# Side-chain replacements in a minibinder against a bacterial cupin domain

The surface covered by the binder, on a bacterial cupin type-2 domain-containing protein, combined an exposed β-strand edge with a neighbouring patch of aromatic and aliphatic side chains.

Target sequence: MIVRQAEVVPFDFYGLEIRDYTARQEGSSSVAEIIVPGGAGHPEAWSKRSDKYYYLISGQILFNIDGDPITLNAGDLCVIKKGQHFSYSNNSVEPARMILVHTPSFDLESEVIMEYKA

Starting binder, 81 residues: MLEKLLKRLPYRGLQMVLYQYIRRKEHGIKSSGTVEFKIVDGKLEAELRVLDENGKQLASFKTTDPEQVELVKEIKKEIEK

Structure prediction before any mutation:
Amino acid sequence: MIVRQAEVVPFDFYGLEIRDYTARQEGSSSVAEIIVPGGAGHPEAWSKRSDKYYYLISGQILFNIDGDPITLNAGDLCVIKKGQHFSYSNNSVEPARMILVHTPSFDLESEVIMEYKA
Amino acid sequence: MLEKLLKRLPYRGLQMVLYQYIRRKEHGIKSSGTVEFKIVDGKLEAELRVLDENGKQLASFKTTDPEQVELVKEIKKEIEK
Repeated sequence: MIVRQAEVVPFDFYGLEIRDYTARQEGSSSVAEIIVPGGAGHPEAWSKRSDKYYYLISGQILFNIDGDPITLNAGDLCVIKKGQHFSYSNNSVEPARMILVHTPSFDLESEVIMEYKA
Repeated sequence: MLEKLLKRLPYRGLQMVLYQYIRRKEHGIKSSGTVEFKIVDGKLEAELRVLDENGKQLASFKTTDPEQVELVKEIKKEIEK
């Protein structure tokens, strides 16, 4: 089976452009492509279920994983284990492009986005 | 009820955007959901957006798929209750 990029309708999440290539199929893993415009980022979150594999195709992303800042460069892989808190930002003007794999596959109700403090 | 509608959505993008609206409302975080329609290349396009209290977009999904457009119409009715 082939999933063509032109057939995947992207959505916006916190300024990220996300294409979920495996949303329509059941499997042990989920695969998405993420474009992170300059100045955009992902809020603090964690998963109850899945490990996340972020492969950076181009650009540069600053991750924070359980409080530790880590810079991801093109060609690098960042692994975020189930239960680890993460956030990230693109602090450059150029967009970044990543592939995101979830294993086990992405489950919406298992994703926790941290709420702001009062 | 939006939670019942969320479970019927087979489309990840629409599901994710609606979920953000529901979660923020459940936690008392001020935000709004908007739905807009326009004609694109002779097709009806629907857009669901979630905005913060200052009008900044937090999430959005748009589609010309007729099945998804009908689901967005249902979402609009629920948001406006």

At the outset, the binder's third strand paired with the target backbone at Asp12 and Tyr14, while its second helix lay against target Phe11, Phe13, Phe106 and Leu108. All structures and outcomes were computed, with the effect of each replacement inferred from a model of the complex rather than measured. Each trial modified the best design so far, called the reference, and was compared with it.

## The pairing strand and the helix face

Trial 1 combined A59K and S60E and ranked far lower than the starting design. In the binder's third strand, Ala59 had grazed target Asp12, and Ser60 had formed a backbone hydrogen bond with it. The variant could not be placed reliably on the target. A glutamate near Asp12 might have been repelled, but the two replacements were not separated.

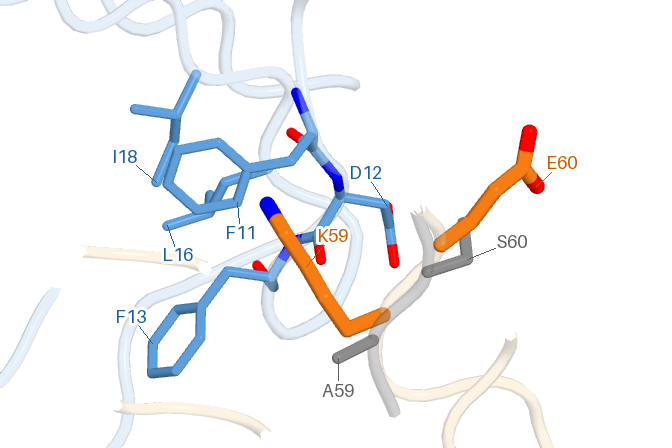
A59K and S60E laid onto the earlier design's pose near target Phe11, Asp12 and Phe13, with old side chains gray, new ones orange and target residues blue. These views use one predicted model apiece and draw its polar contacts as dashes; the discussion ignores those that don't recur across predictions.

Trial 2, M16E with R23K, was predicted to be advantageous and became the reference. On the binder's helix, Met16 had contacted target Phe11, Phe13, Phe106 and Leu108, of which Glu16 retained only the first two. Lys23 rested against target Tyr116, whereas Arg23 had lacked a stable partner, and binder Leu58 gained contact with target Tyr14. These added aromatic contacts may have outweighed the losses, although neither replacement could be credited alone.

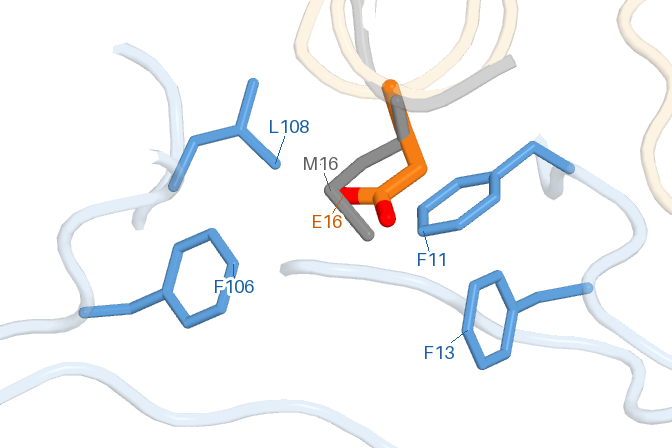
M16E with target Phe11, Phe13, Phe106 and Leu108.

In trial 3, R12L and Y19L were predicted to diminish binding severely. Binder Arg12 had formed a salt bridge with target Asp20 while lying against Phe11, Ala23 and Phe106, and binder Tyr19 had covered target Leu108 and Glu109. No dependable binding position emerged. Leucine offers neither arginine's charge nor tyrosine's broad ring, so either loss could have mattered.

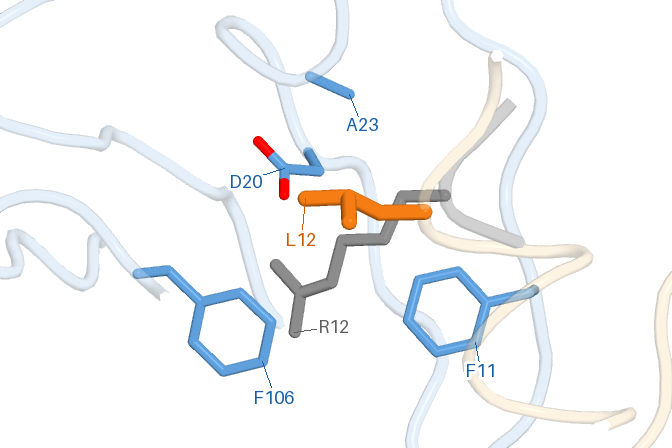
R12L with target Phe11, Asp20, Ala23 and Phe106.

Q20N, in trial 4, ranked lower. Binder Gln20 had both touched target Phe13 and hydrogen-bonded to Tyr116. Asparagine, one methylene shorter, kept the hydrogen bond but lost Phe13, as did binder Glu16. The longer side chain apparently helped span the two aromatic residues.

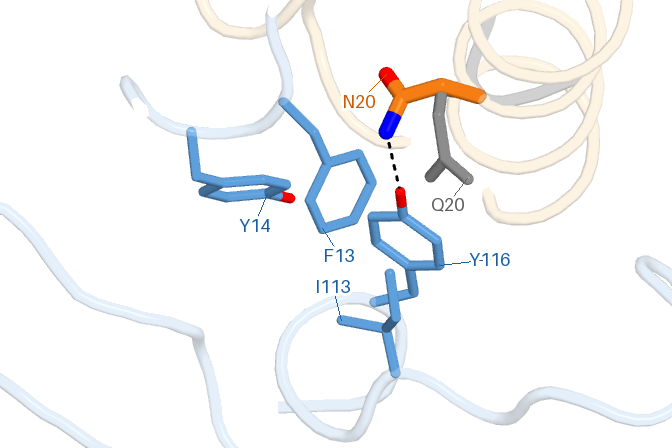
Q20N with target Phe13, Tyr14 and Tyr116.

## Around target Tyr14 and Tyr116

The I29T variant of trial 5 was expected to be a weaker binder. From the loop after the helix, binder Ile29 had lain against target Glu115 and Tyr116, whereas the smaller, more polar threonine only brushed Glu115. Binder Arg24 gained a hydrogen bond to target Tyr14 but lost its packing against Tyr116. Reduced coverage of Tyr116 was a plausible cause.

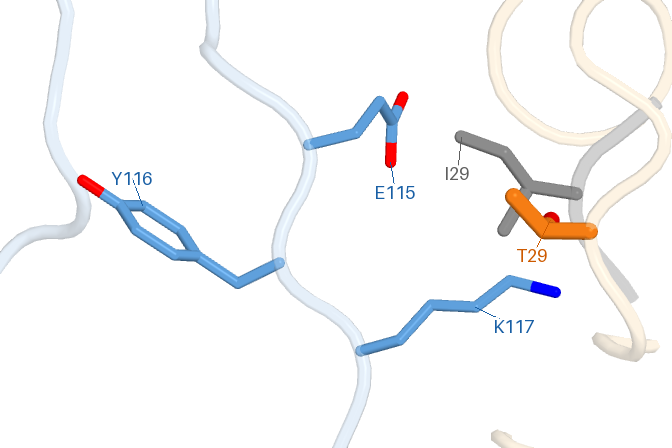
I29T with target Glu115, Tyr116 and Lys117.

Trial 6 introduced A59Q, which was predicted to be tolerated without improving on the reference. Binder Ala59 had only skimmed target Asp12 and Phe13. Glutamine settled against Phe13, but binder Gln20 lost its contact with that ring, so the two effects may have cancelled.

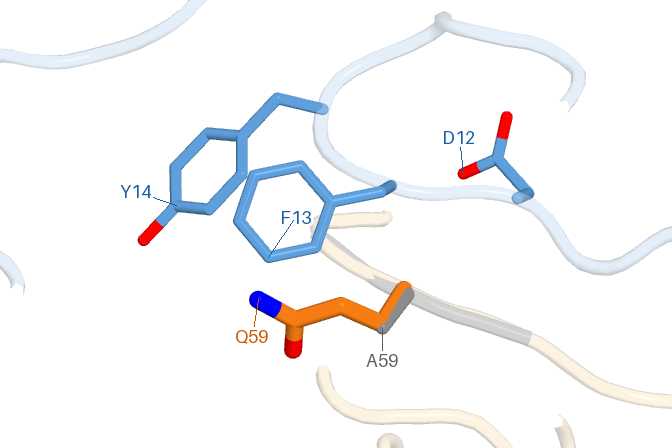
A59Q with target Asp12, Phe13 and Tyr14.

In trial 7, L58I was predicted to boost binding greatly and was carried forward. Both residues at this binder position formed a backbone hydrogen bond with target Tyr14 and packed against it, so the contacts did not explain the gain. Isoleucine is β-branched and favors extended backbones, which may have steadied the pairing strand.

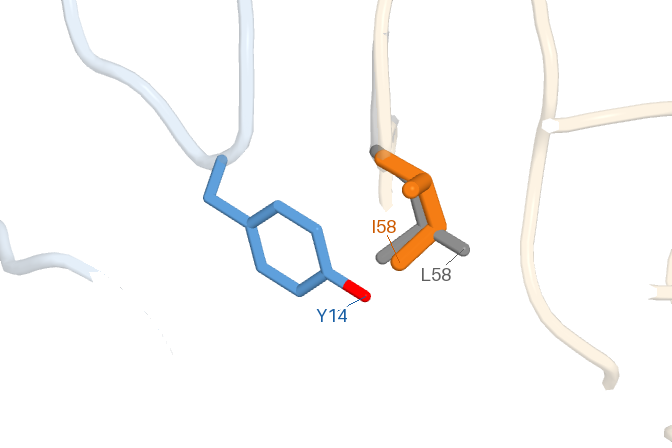
L58I with target Tyr14.

With R24N, the design in trial 8 ranked far lower. Binder Arg24 had engaged three target residues, through a hydrogen bond to Tyr14, a salt bridge to Glu115 and packing against Tyr116. The short, neutral asparagine kept only a faint contact with Tyr116. On the binder, Gln20 also lost target Phe13, His27 lost its hydrogen bond to the Tyr116 backbone, and Ile29 lost Glu115. Arginine's reach and charge thus appeared to organize this whole region.

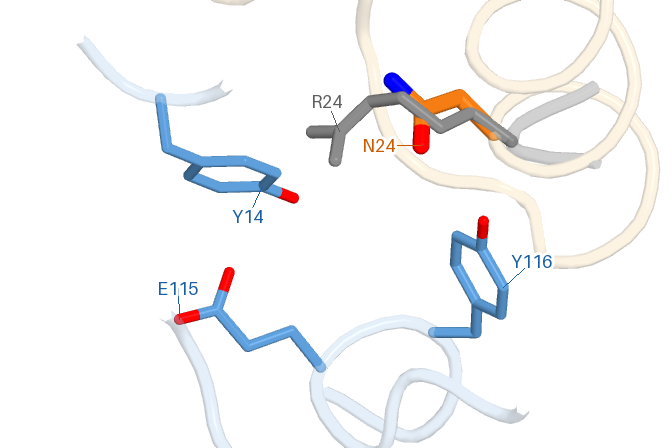
R24N with target Tyr14, Glu115 and Tyr116.

Trial 9 paired H27N with I58L, giving a design expected to be a much weaker binder. Binder Asn27 still lay against target Tyr116 but lacked histidine's hydrogen bond to its backbone. Leu58 made the same contacts with target Tyr14 as Ile58. Because I58L undid the large gain of trial 7, it could have accounted for the decline, leaving the effect of H27N uncertain.

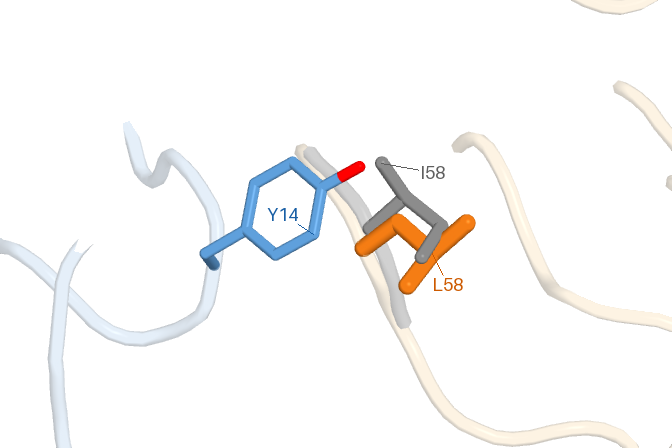
I58L with target Tyr14.

## The loop before the helix, the helix and the strand

P10S and A59V, combined in trial 10, ranked higher and were both retained. Binder Pro10 had scarcely reached the target's Arg24, whereas serine hydrogen-bonded to it through both backbone and side chain. Binder Val59 packed against target Phe13 and added another β-branched residue to the strand. Meanwhile, binder Gln15 lost contact with target Leu108, and binder Gln57 lost a hydrogen bond to target Asp12. Either replacement could have supplied the gain.

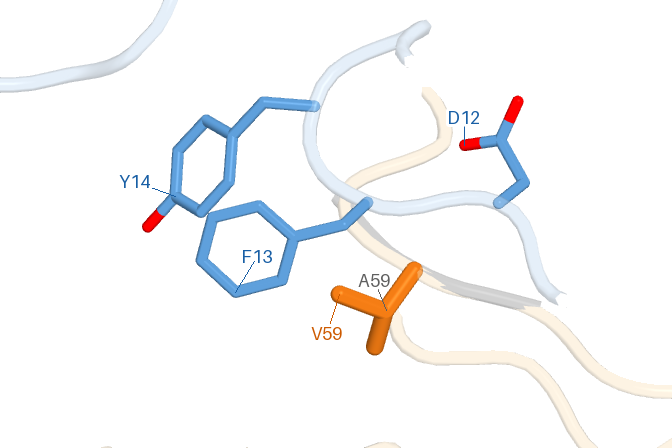
A59V with target Asp12, Phe13 and Tyr14.

In trial 11, K23P with H27R was predicted to be highly damaging. Binder Lys23 and His27 had both rested on target Tyr116, and the variant had no well-defined placement. Proline lacks the amide hydrogen needed within a helix and was the likelier cause, although a contribution from Arg27 could not be excluded.

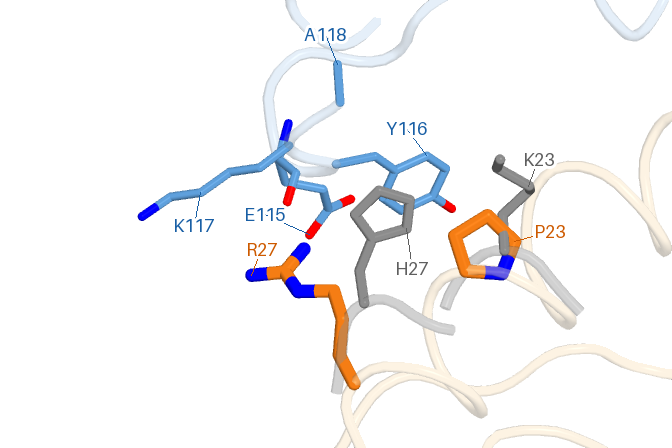
K23P and H27R laid onto the earlier design's pose, with target Glu115, Tyr116, Lys117 and Ala118.

Trial 12, R24Q with S60P, ranked far below the reference, and its position on the target was uncertain. Glutamine could not reproduce the salt bridge from binder Arg24 to target Glu115. Proline may also have distorted the strand where binder Ser60 had paired with target Asp12. Either change might have been sufficient.

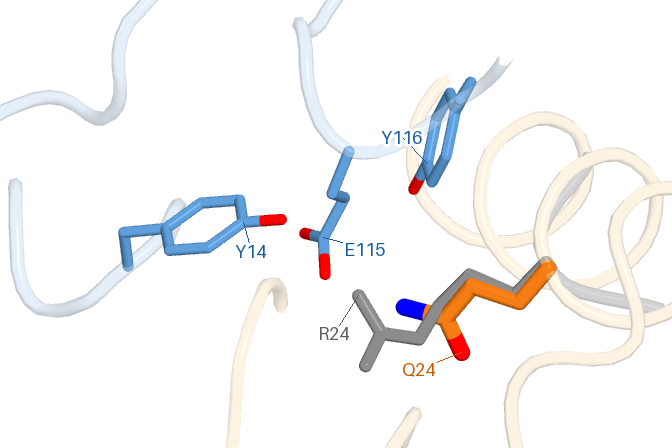
R24Q laid onto the earlier design's pose, with target Tyr14, Glu115 and Tyr116.

R24Y and V59Q, in trial 13, were predicted to diminish binding sharply. No reliable complex was obtained in place of the one in which binder Arg24 had linked target Tyr14, Glu115 and Tyr116, and binder Val59 had touched target Phe13. Glutamine at position 59 had previously matched alanine, so suspicion fell mainly on the loss of arginine, although valine's own contribution was unknown.

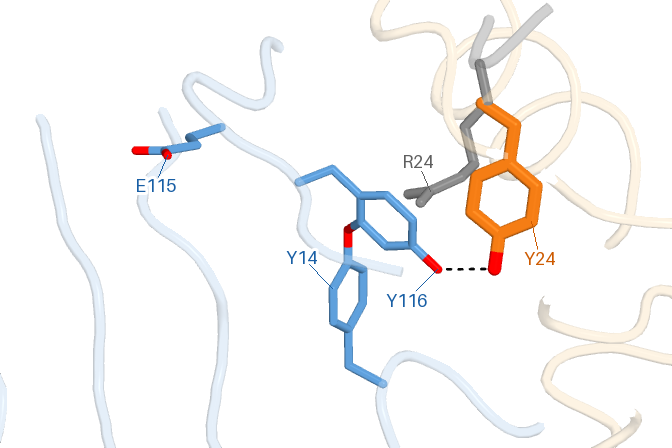
R24Y with target Tyr14, Glu115 and Tyr116.

Trial 14 tested S10K, which ranked about level with the reference and was not kept. Binder Lys10 replaced serine's hydrogen bonds to the target's Arg24 with packing, bringing two positive charges close together. Separately, the binder's own Arg24 lost contact with target Tyr116. The outcome suggested that the serine's hydrogen bonds were dispensable.

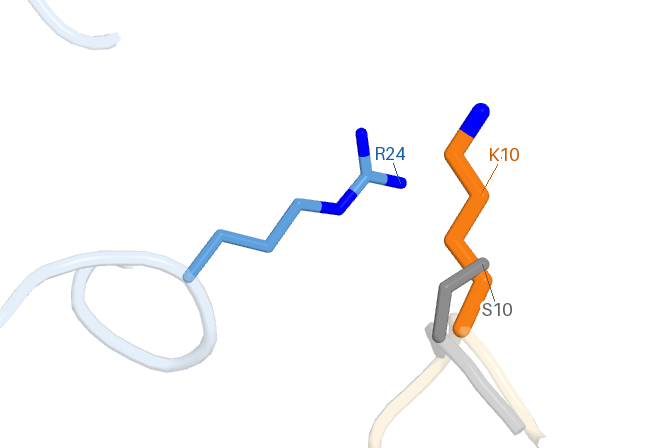
S10K with the target's Arg24.

In trial 15, I29R with F61M was predicted to be tolerated, leaving the reference unchanged. Binder Arg29 exchanged isoleucine's packing on target Glu115 and Tyr116 for a hydrogen bond to the Glu115 backbone and contact with Ala118. Binder Met61 kept phenylalanine's contacts with target Val9 and Phe11 but not Pro10. Binder Gln20 gained a hydrogen bond to target Tyr14, while binder Ser10 lost its backbone bond to target Arg24. Unlike threonine, arginine may have been long enough to find compensating contacts.

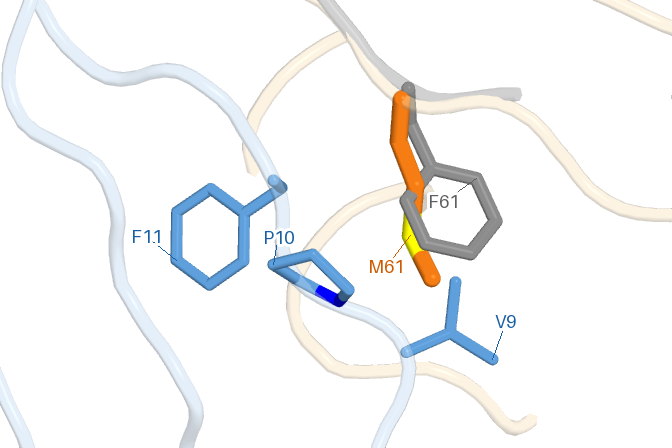
F61M with target Val9, Pro10 and Phe11.

The G13R and E16P variant of trial 16 was expected to be a far weaker binder. Binder Gly13 had just touched target Phe11, and binder Glu16 had lain against Phe11 and Phe13. No credible arrangement of the complex was found. Arginine may have crowded Phe11, proline may have bent the helix, or both.

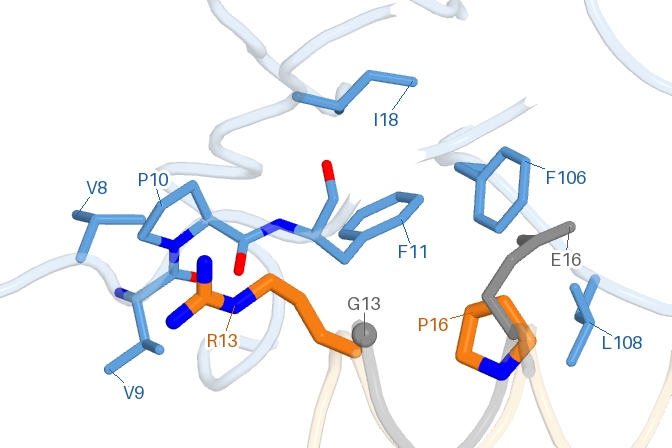
G13R and E16P laid onto the earlier design's pose, with target residues including Phe11, Phe106 and Leu108.

Q57R, in trial 17, ranked about the same as the reference and was not adopted. Binder Gln57 had made only marginal contact with target Asp12, whereas arginine formed a salt bridge with it. Such a pair on a loop may be too exposed to water to add much.

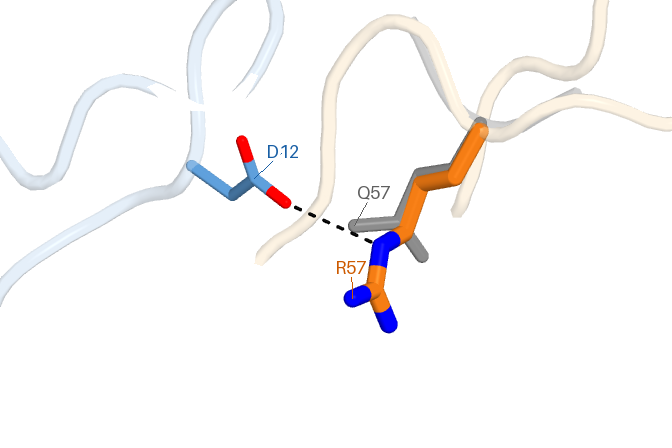
Q57R with target Asp12.

## The interface as a whole

The best design was that of trial 10, carrying P10S, M16E, R23K, L58I and A59V. It ranked far higher than the starting design, and its interface was predicted with confidence.

Final binder: MLEKLLKRLSYRGLQEVLYQYIKRKEHGIKSSGTVEFKIVDGKLEAELRVLDENGKQIVSFKTTDPEQVELVKEIKKEIEK

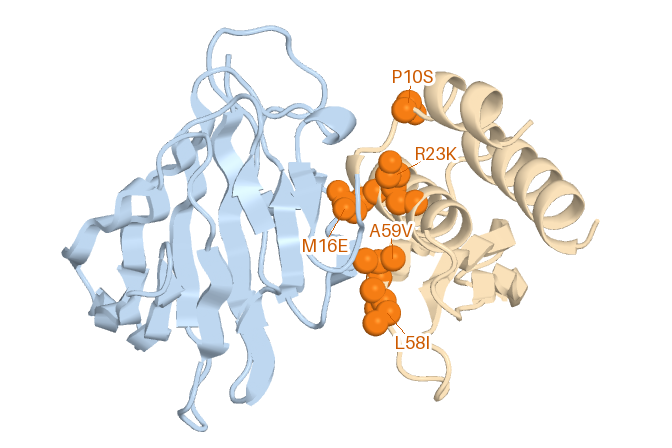
The whole final complex, with the target pale blue, the binder pale orange and side chains that differ from the start as orange spheres.

The predictions favored a binder strand paired with target Asp12 and Tyr14, with β-branched isoleucine at position 58, valine compatible at 59 and a hydrophobic residue at 61. On the helix, they favored the long, positive Arg24 reaching target Tyr14, Glu115 and Tyr116, and Gln20 spanning target Phe13 and Tyr116. Binder Arg12 beside target Asp20, Tyr19 over target Leu108, and the Glu16 and Lys23 combination were also favored, though only on evidence from paired replacements. Binder positions 10 and 57 were more permissive.

Shorter side chains at binder positions 20, 24 and 29 were disfavored, as was every variant that placed proline in the helix or pairing strand and the one that put charges at both 59 and 60. Overall, the predictions favored intact secondary structure and side chains long enough to cover the target's aromatic residues, while an extra peripheral salt bridge brought no clear benefit.